The target is immunity protein 7 of a polymorphic toxin system from Actinomycetes, or possibly one domain of it. The site is a helical face, part acidic and part hydrophobic, together with a neighbouring beta strand.

Target sequence: MFEYHGWVTVQHSASDESDAQLEGAYRAAEDIVRSLMSGRGLADIRIVNGVAQVHLAGFLNRRGCEGEEVIDSFCGIGTVAPGSYGMMYIRDDEDRSGLGNEFQVLVMRQGVTAVVRDTHLSPCIPMIEDDF

Starting nanobody (VHH): EVQLVESGGGVVQPGGSLRLSCAASGFTISSYGMSWVRQAPGKGPEWVSWIKGRLDKTFYADSVKGRFTISRDNSKNTLYLQMNSLRPEDTALYYCARDRIEYEGEPSVYSSQGTLVTVSS

Structure prediction before any mutation:
Amino acid sequence: MFEYHGWVTVQHSASDESDAQLEGAYRAAEDIVRSLMSGRGLADIRIVNGVAQVHLAGFLNRRGCEGEEVIDSFCGIGTVAPGSYGMMYIRDDEDRSGLGNEFQVLVMRQGVTAVVRDTHLSPCIPMIEDDF
Amino acid sequence: EVQLVESGGGVVQPGGSLRLSCAASGFTISSYGMSWVRQAPGKGPEWVSWIKGRLDKTFYADSVKGRFTISRDNSKNTLYLQMNSLRPEDTALYYCARDRIEYEGEPSVYSSQGTLVTVSS
Repeated sequence: MFEYHGWVTVQHSASDESDAQLEGAYRAAEDIVRSLMSGRGLADIRIVNGVAQVHLAGFLNRRGCEGEEVIDSFCGIGTVAPGSYGMMYIRDDEDRSGLGNEFQVLVMRQGVTAVVRDTHLSPCIPMIEDDF
Repeated sequence: EVQLVESGGGVVQPGGSLRLSCAASGFTISSYGMSWVRQAPGKGPEWVSWIKGRLDKTFYADSVKGRFTISRDNSKNTLYLQMNSLRPEDTALYYCARDRIEYEGEPSVYSSQGTLVTVSS
């Protein structure tokens, strides 16, 4: 199982940006989000109260090509809109590094993505949950 | 060590063409999203084009759509930007970038020397 839940606030700059710069960032992010809409998960972008918001969520049988594309696209939104911030929770129960019972969090700040371990929902499945 | 080396810049008249190259070493170019970014004199960086990792899906800033084409040659581990119908406003230092993913506080660092494109009559 490959599970992901995330969002991005799309911005050209973390400080001052013109309306034209913001519109360009929105259109570039929209193109990326549209490229995900043929997949099995949720991929949505809209303006809410003047703020451009991306939402990504899915629950795939495995990471595969689609899961990799979602991760690449999350990072790519930060590249095309370098003032953006957001986060995406990921769990891959087939993780080769032994992190199959943990969430990892992709954290975007000023368009740069960092991977951190989750301290709130991990472990996902307690080892002793099936006591008598 | 991750390195990116840009080349192919130069001086060209309006309406001309150039092909930029970005030779990658220390990583496999097809495994990452790759981009071209430009910086005109006295301006901040401007994203130009992006190509998805693993796929040949391409994305462009509105200012270059229909004129520029991003591509890569996996056998040469090299990214390209074909620039046609060049305009004076395309004058900038051009550099390629790999999508940044930082693991456990260890940032990815790559060369950003760039290649200068000057469009003037």

All structures and binding effects here are inferred by computation rather than observed. Numbering is sequential along each chain, not an antibody scheme.

At the start, the binder's W47, W50 and F59 lie against the helices, K52 and K57 pair with target E69, and residues 100 to 103 follow the strand. Each round makes swaps in the parent sequence, meaning the best design so far, and they are dropped unless I say they carry forward.

Round 1 swaps R to K at position 54, L to Y at 55 and F to R at 59. The combination is predicted to be strongly affinity-reducing. In the parent, R54 and L55 touch target E68 and E69, while F59 covers target D31, I32 and S35. The variant cannot be placed reliably, so its contacts are unknown. A charge over hydrophobic I32 is one possible cause.

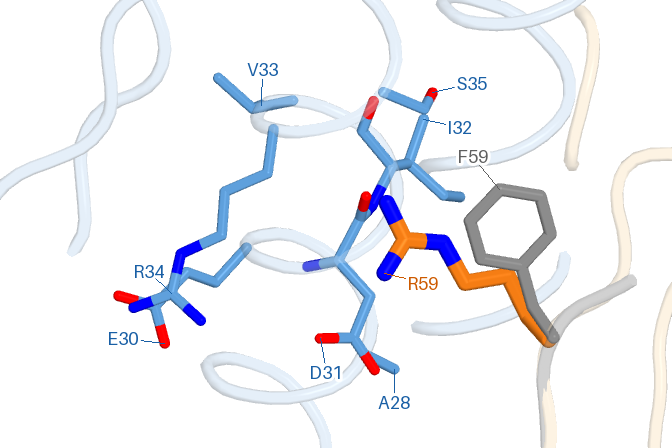
F to R at position 59, overlaid on the parent's pose, with the old side chain gray, the new one orange and target residues including D31, I32 and S35 blue. Throughout, dashed lines are the polar contacts of just the one model drawn; the text counts only contacts that most of the models share.

Round 2 swaps G to A at position 53, F to Y at 59 and E to N at 102. This variant is predicted to bind less avidly than the parent sequence. A53 rests against target D72 and Y59 hydrogen-bonds to target S35. N102 keeps the backbone bonds to the strand but stops packing against target V112 and A114, and binder W50 loses target D72. The lost packing may outweigh the gains.

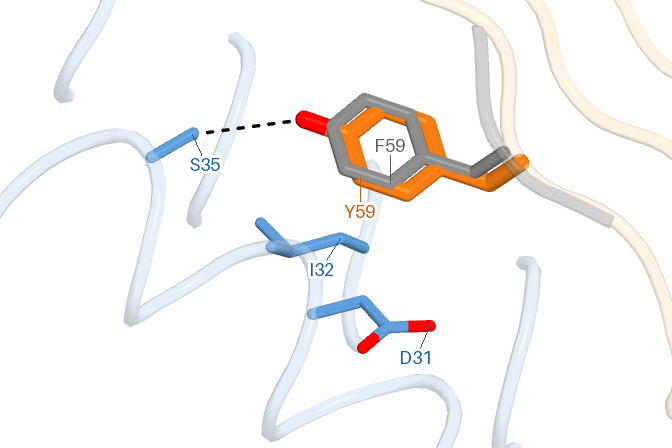
F to Y at position 59, beside target D31, I32 and S35.

Round 3 swaps W to I at position 50 and R to Y at 100. Against the target, the variant is predicted to perform far worse than the parent. W50 spans target I32, D72, G76 and T79, and R100 leans on target V112. No dependable complex emerges for the variant. Isoleucine probably cannot cover the same surface as a broad indole, though either swap could be responsible.

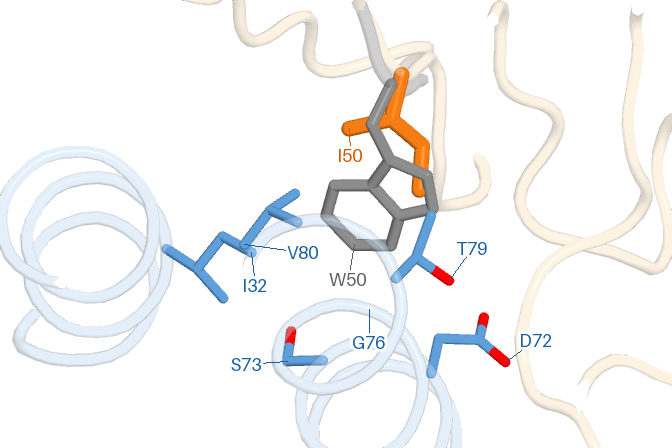
W to I at position 50, overlaid on the parent's pose near target I32, D72, G76 and T79.

Round 4 swaps W to Y at position 50, G to F at 53 and Y to G at 103. Together they severely impair predicted binding, and the binder's placement becomes uncertain. The swaps shrink the ring over target G76, add bulk beside target D72 and remove a side chain lying on target V115. Their effects cannot be separated.

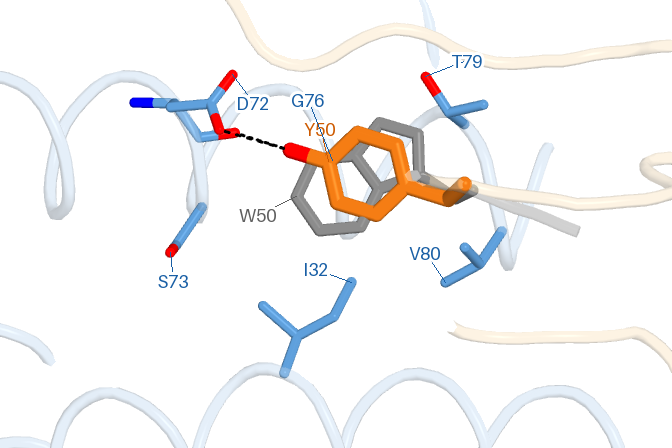
W to Y at position 50, with target I32, D72, G76 and T79.

Round 5 swaps G to K at position 53 and R to K at 100. In the modelled complex, this is an affinity-reducing change. Where glycine only grazes target D72, K53 forms salt bridges with it and target E68. However, K100 gives up target V112, and binder L55 and D99 lose their packing on target E69 and C75. Complementary charges alone apparently do not guarantee a gain.

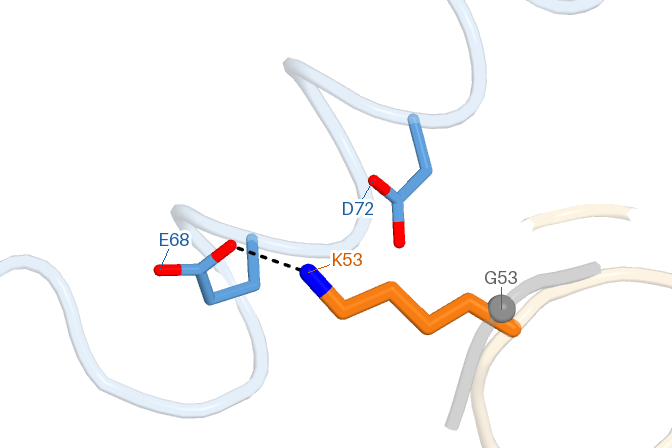
G to K at position 53, with target E68 and D72.

Round 6 swaps F to I at position 59 and Y to F at 103. The variant is expected to bind less avidly than the parent. F103 meets target V115 just as tyrosine does. I59 keeps target D31 and I32 but trades S35 for A28, while binder W50 loses target D72. I would suspect position 59, since the lost contacts are on the helical face.

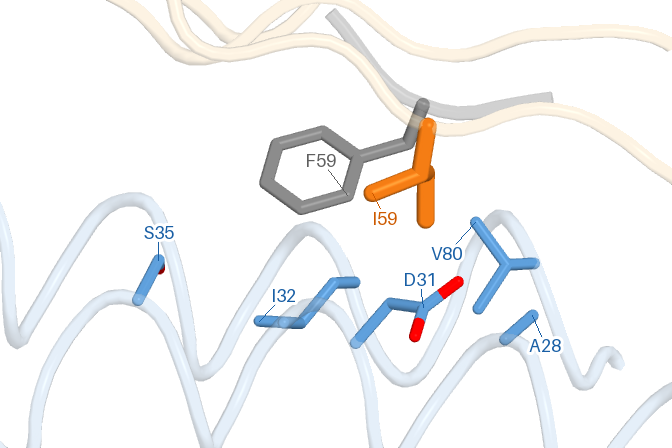
F to I at position 59, among target A28, D31, I32 and S35.

Round 7 swaps L to S at position 55, R to K at 100 and E to I at 102. Its computed performance is worse than the parent's. I102 preserves glutamate's packing and backbone bonds along the strand. S55 lets go of target E69 with no neighbour taking over, and K100 only brushes target V112 and T113, so these looser contacts may account for the decline.

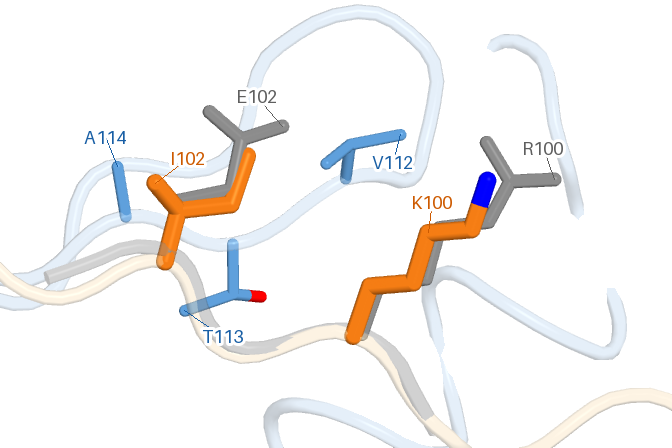
E to I at position 102 and R to K at 100, along target V112, T113 and A114.

Round 8 swaps S to L at binder position 35 and Y to D at 103. The pair is predicted to impair binding greatly, and yields no trustworthy arrangement of the complex. The binder's S35 only skims target T79, and leucine may be too bulky there. Aspartate is also a poor chemical match for target V115, where the tyrosine rests.

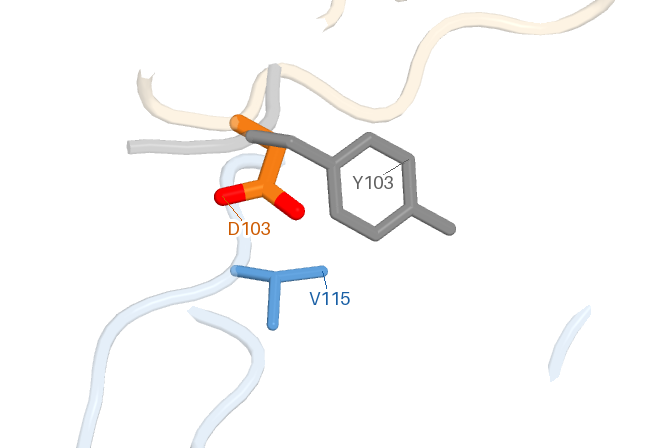
Y to D at position 103, next to target V115.

Round 9 swaps R to L at position 54 and F to L at 59. This is computed to be affinity-reducing. L54 leaves target E68 and hardly reaches target C65. L59 holds target D31 and I32 but misses S35, and binder K52 loses its hydrogen bond to that serine too. As in round 6, an aliphatic side chain may be an incomplete substitute for the phenyl ring.

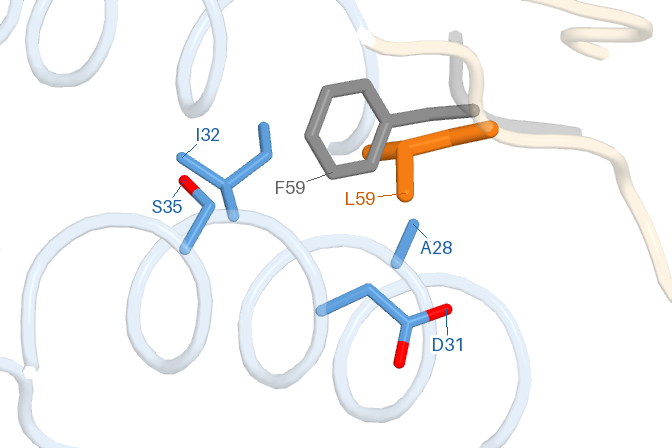
F to L at position 59, facing target A28, D31, I32 and S35.

Round 10 swaps D to N at position 56 and E to Y at 102. The variant is predicted to bind more avidly than the parent, and both swaps carry forward. Y102 retains glutamate's contacts and adds packing against target T113, which also gains a backbone bond from binder R100 and packing from I101. Position 56 has no stable contact before or after. A closer fit to the strand could explain the gain, as could shedding negative charge against an acidic target.

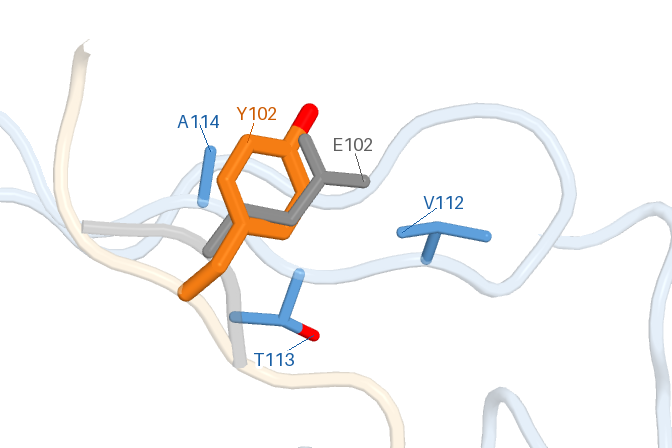
E to Y at position 102, along target V112, T113 and A114.

Round 11 swaps only K to I at position 52. The variant is predicted to perform better than the parent, and I52 carries forward. Lysine's salt bridge to target E69 and hydrogen bonds to target S35 and S73 give way to packing against E69 and D72. Partly burying a charge costs hydration, and lysine's bonds may not repay that cost. Acidic side chains also have carbon atoms for isoleucine to rest on.

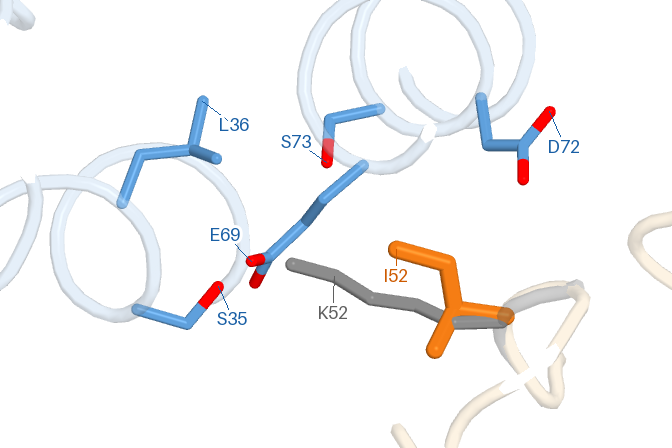
K to I at position 52, among target S35, E69, D72 and S73.

Round 12 swaps R to Q at position 54 and R to W at 100. In this binder, they sharply impair modelled binding. The parent's R54 now forms a salt bridge with target E68, while R100 touches target V112 and pairs with the T113 backbone. With no reliable placement for the variant, I can only guess that the lost charge or the bulky indole is responsible.

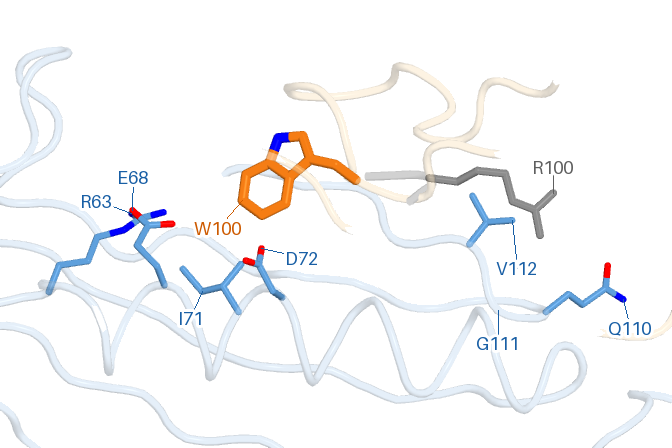
R to W at position 100, overlaid on the parent's pose near target I71, D72, G111 and V112.

Round 13 swaps G to S at position 53, L to G at 55 and R to K at 100. The set is predicted to be affinity-enhancing, and all three join the parent sequence. S53 hydrogen-bonds to target D72 through both backbone and side chain. G55 gives up target E69, but binder N56 now hydrogen-bonds to it, and R54 moves from target E68 to touch C65 and form a salt bridge with E69. K100 keeps arginine's contacts. Glycine's flexibility may let the loop settle differently, although no swap is tested alone.

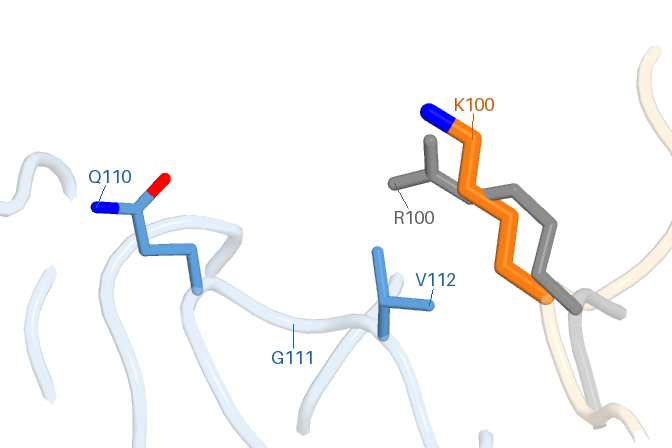
R to K at position 100, beside target Q110, G111 and V112.

Round 14 swaps I back to K at position 52. This variant is predicted to bind far less avidly than the parent. K52 hydrogen-bonds to target S35 but loses the packing on target E69 and D72, and binder R54 and N56 both lose their bonds to E69. This single swap agrees with round 11 and suggests that isoleucine also supports the surrounding polar network.

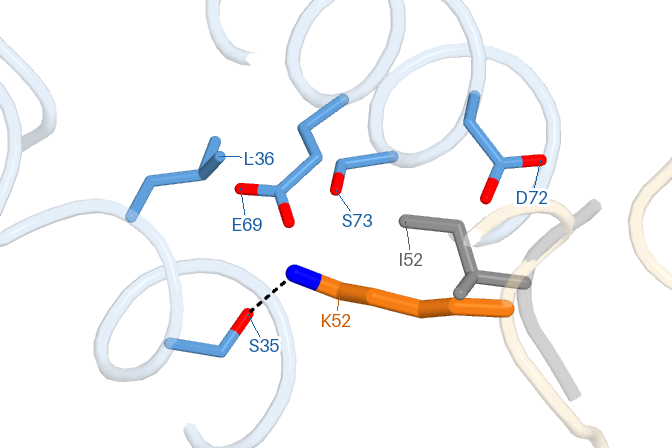
I to K at position 52, with target S35, E69, D72 and S73.

Round 15 swaps K to M at position 57 and Y to L at 103. The variant is expected to perform much worse than the parent. M57 touches target E69 but lacks lysine's salt bridge to it and the hydrogen bond to the target S35 backbone. Binder S53 also loses its backbone bond to target D72. Since L103 still meets target V115, position 57 is the likelier cause.

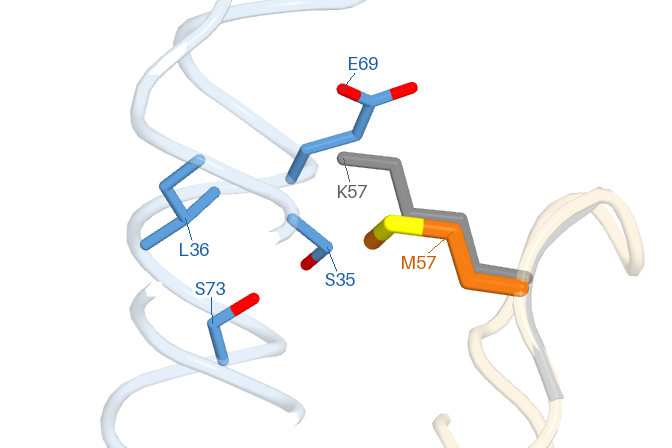
K to M at position 57, near target S35, L36, E69 and S73.

Round 16 swaps I to K at position 52, R to Y at 54 and N to D at 56. These heavily impair predicted binding. K52 recovers its bonds to target S35, S73 and E69. Y54 lies against target C65 and E68 without arginine's salt bridge, and D56 loses the hydrogen bond to target E69, which it may repel. Binder W50 also loses target T79. Lysine's restored bonds apparently cannot compensate.

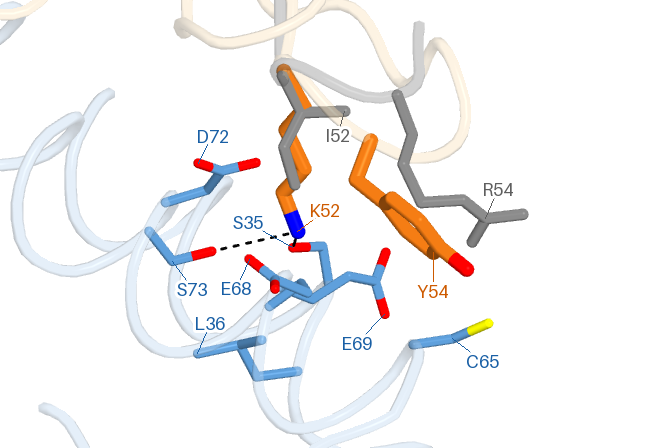
I to K at position 52 and R to Y at 54, with target S35, C65, E68, E69 and S73.

The best design overall comes from round 13 and is predicted to bind far better than the start. Its new residues are I52, S53, G55, N56, K100 and Y102.

Final sequence: EVQLVESGGGVVQPGGSLRLSCAASGFTISSYGMSWVRQAPGKGPEWVSWIISRGNKTFYADSVKGRFTISRDNSKNTLYLQMNSLRPEDTALYYCARDKIYYEGEPSVYSSQGTLVTVSS

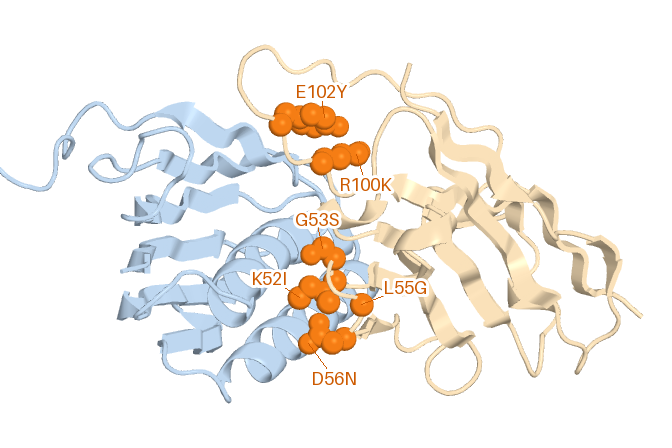
The whole final complex, with the target pale blue, the binder pale orange and side chains that differ from the start as orange spheres.

On this target's helices, the predictions favor broad aromatic cover: binder W47 over A28 and V80, W50 over I32, G76 and T79, and F59 over D31, I32 and S35. Every variant replacing W50 or F59 fares worse, though always alongside other swaps. W47 is untested, as are the salt bridges from binder D62 and K65 to target R27 and D31.

Around target E69 and D72, they favor hydrophobic isoleucine at binder position 52, the only choice isolated by single swaps. The best design surrounds it with hydrogen-bonding S53 and N56, flexible G55, and positive R54 and K57. Along the strand, they favor backbone pairing with target T113 and V115, supported by packing from binder K or R at 100, I101, Y102 and Y103.

The clearest thing to avoid is lysine at 52, however acidic its surroundings. With less certainty, the predictions also disfavor large aromatics at 100, glycine or aspartate at 103, aspartate at 56, and losing the positive charge at 54 or 57.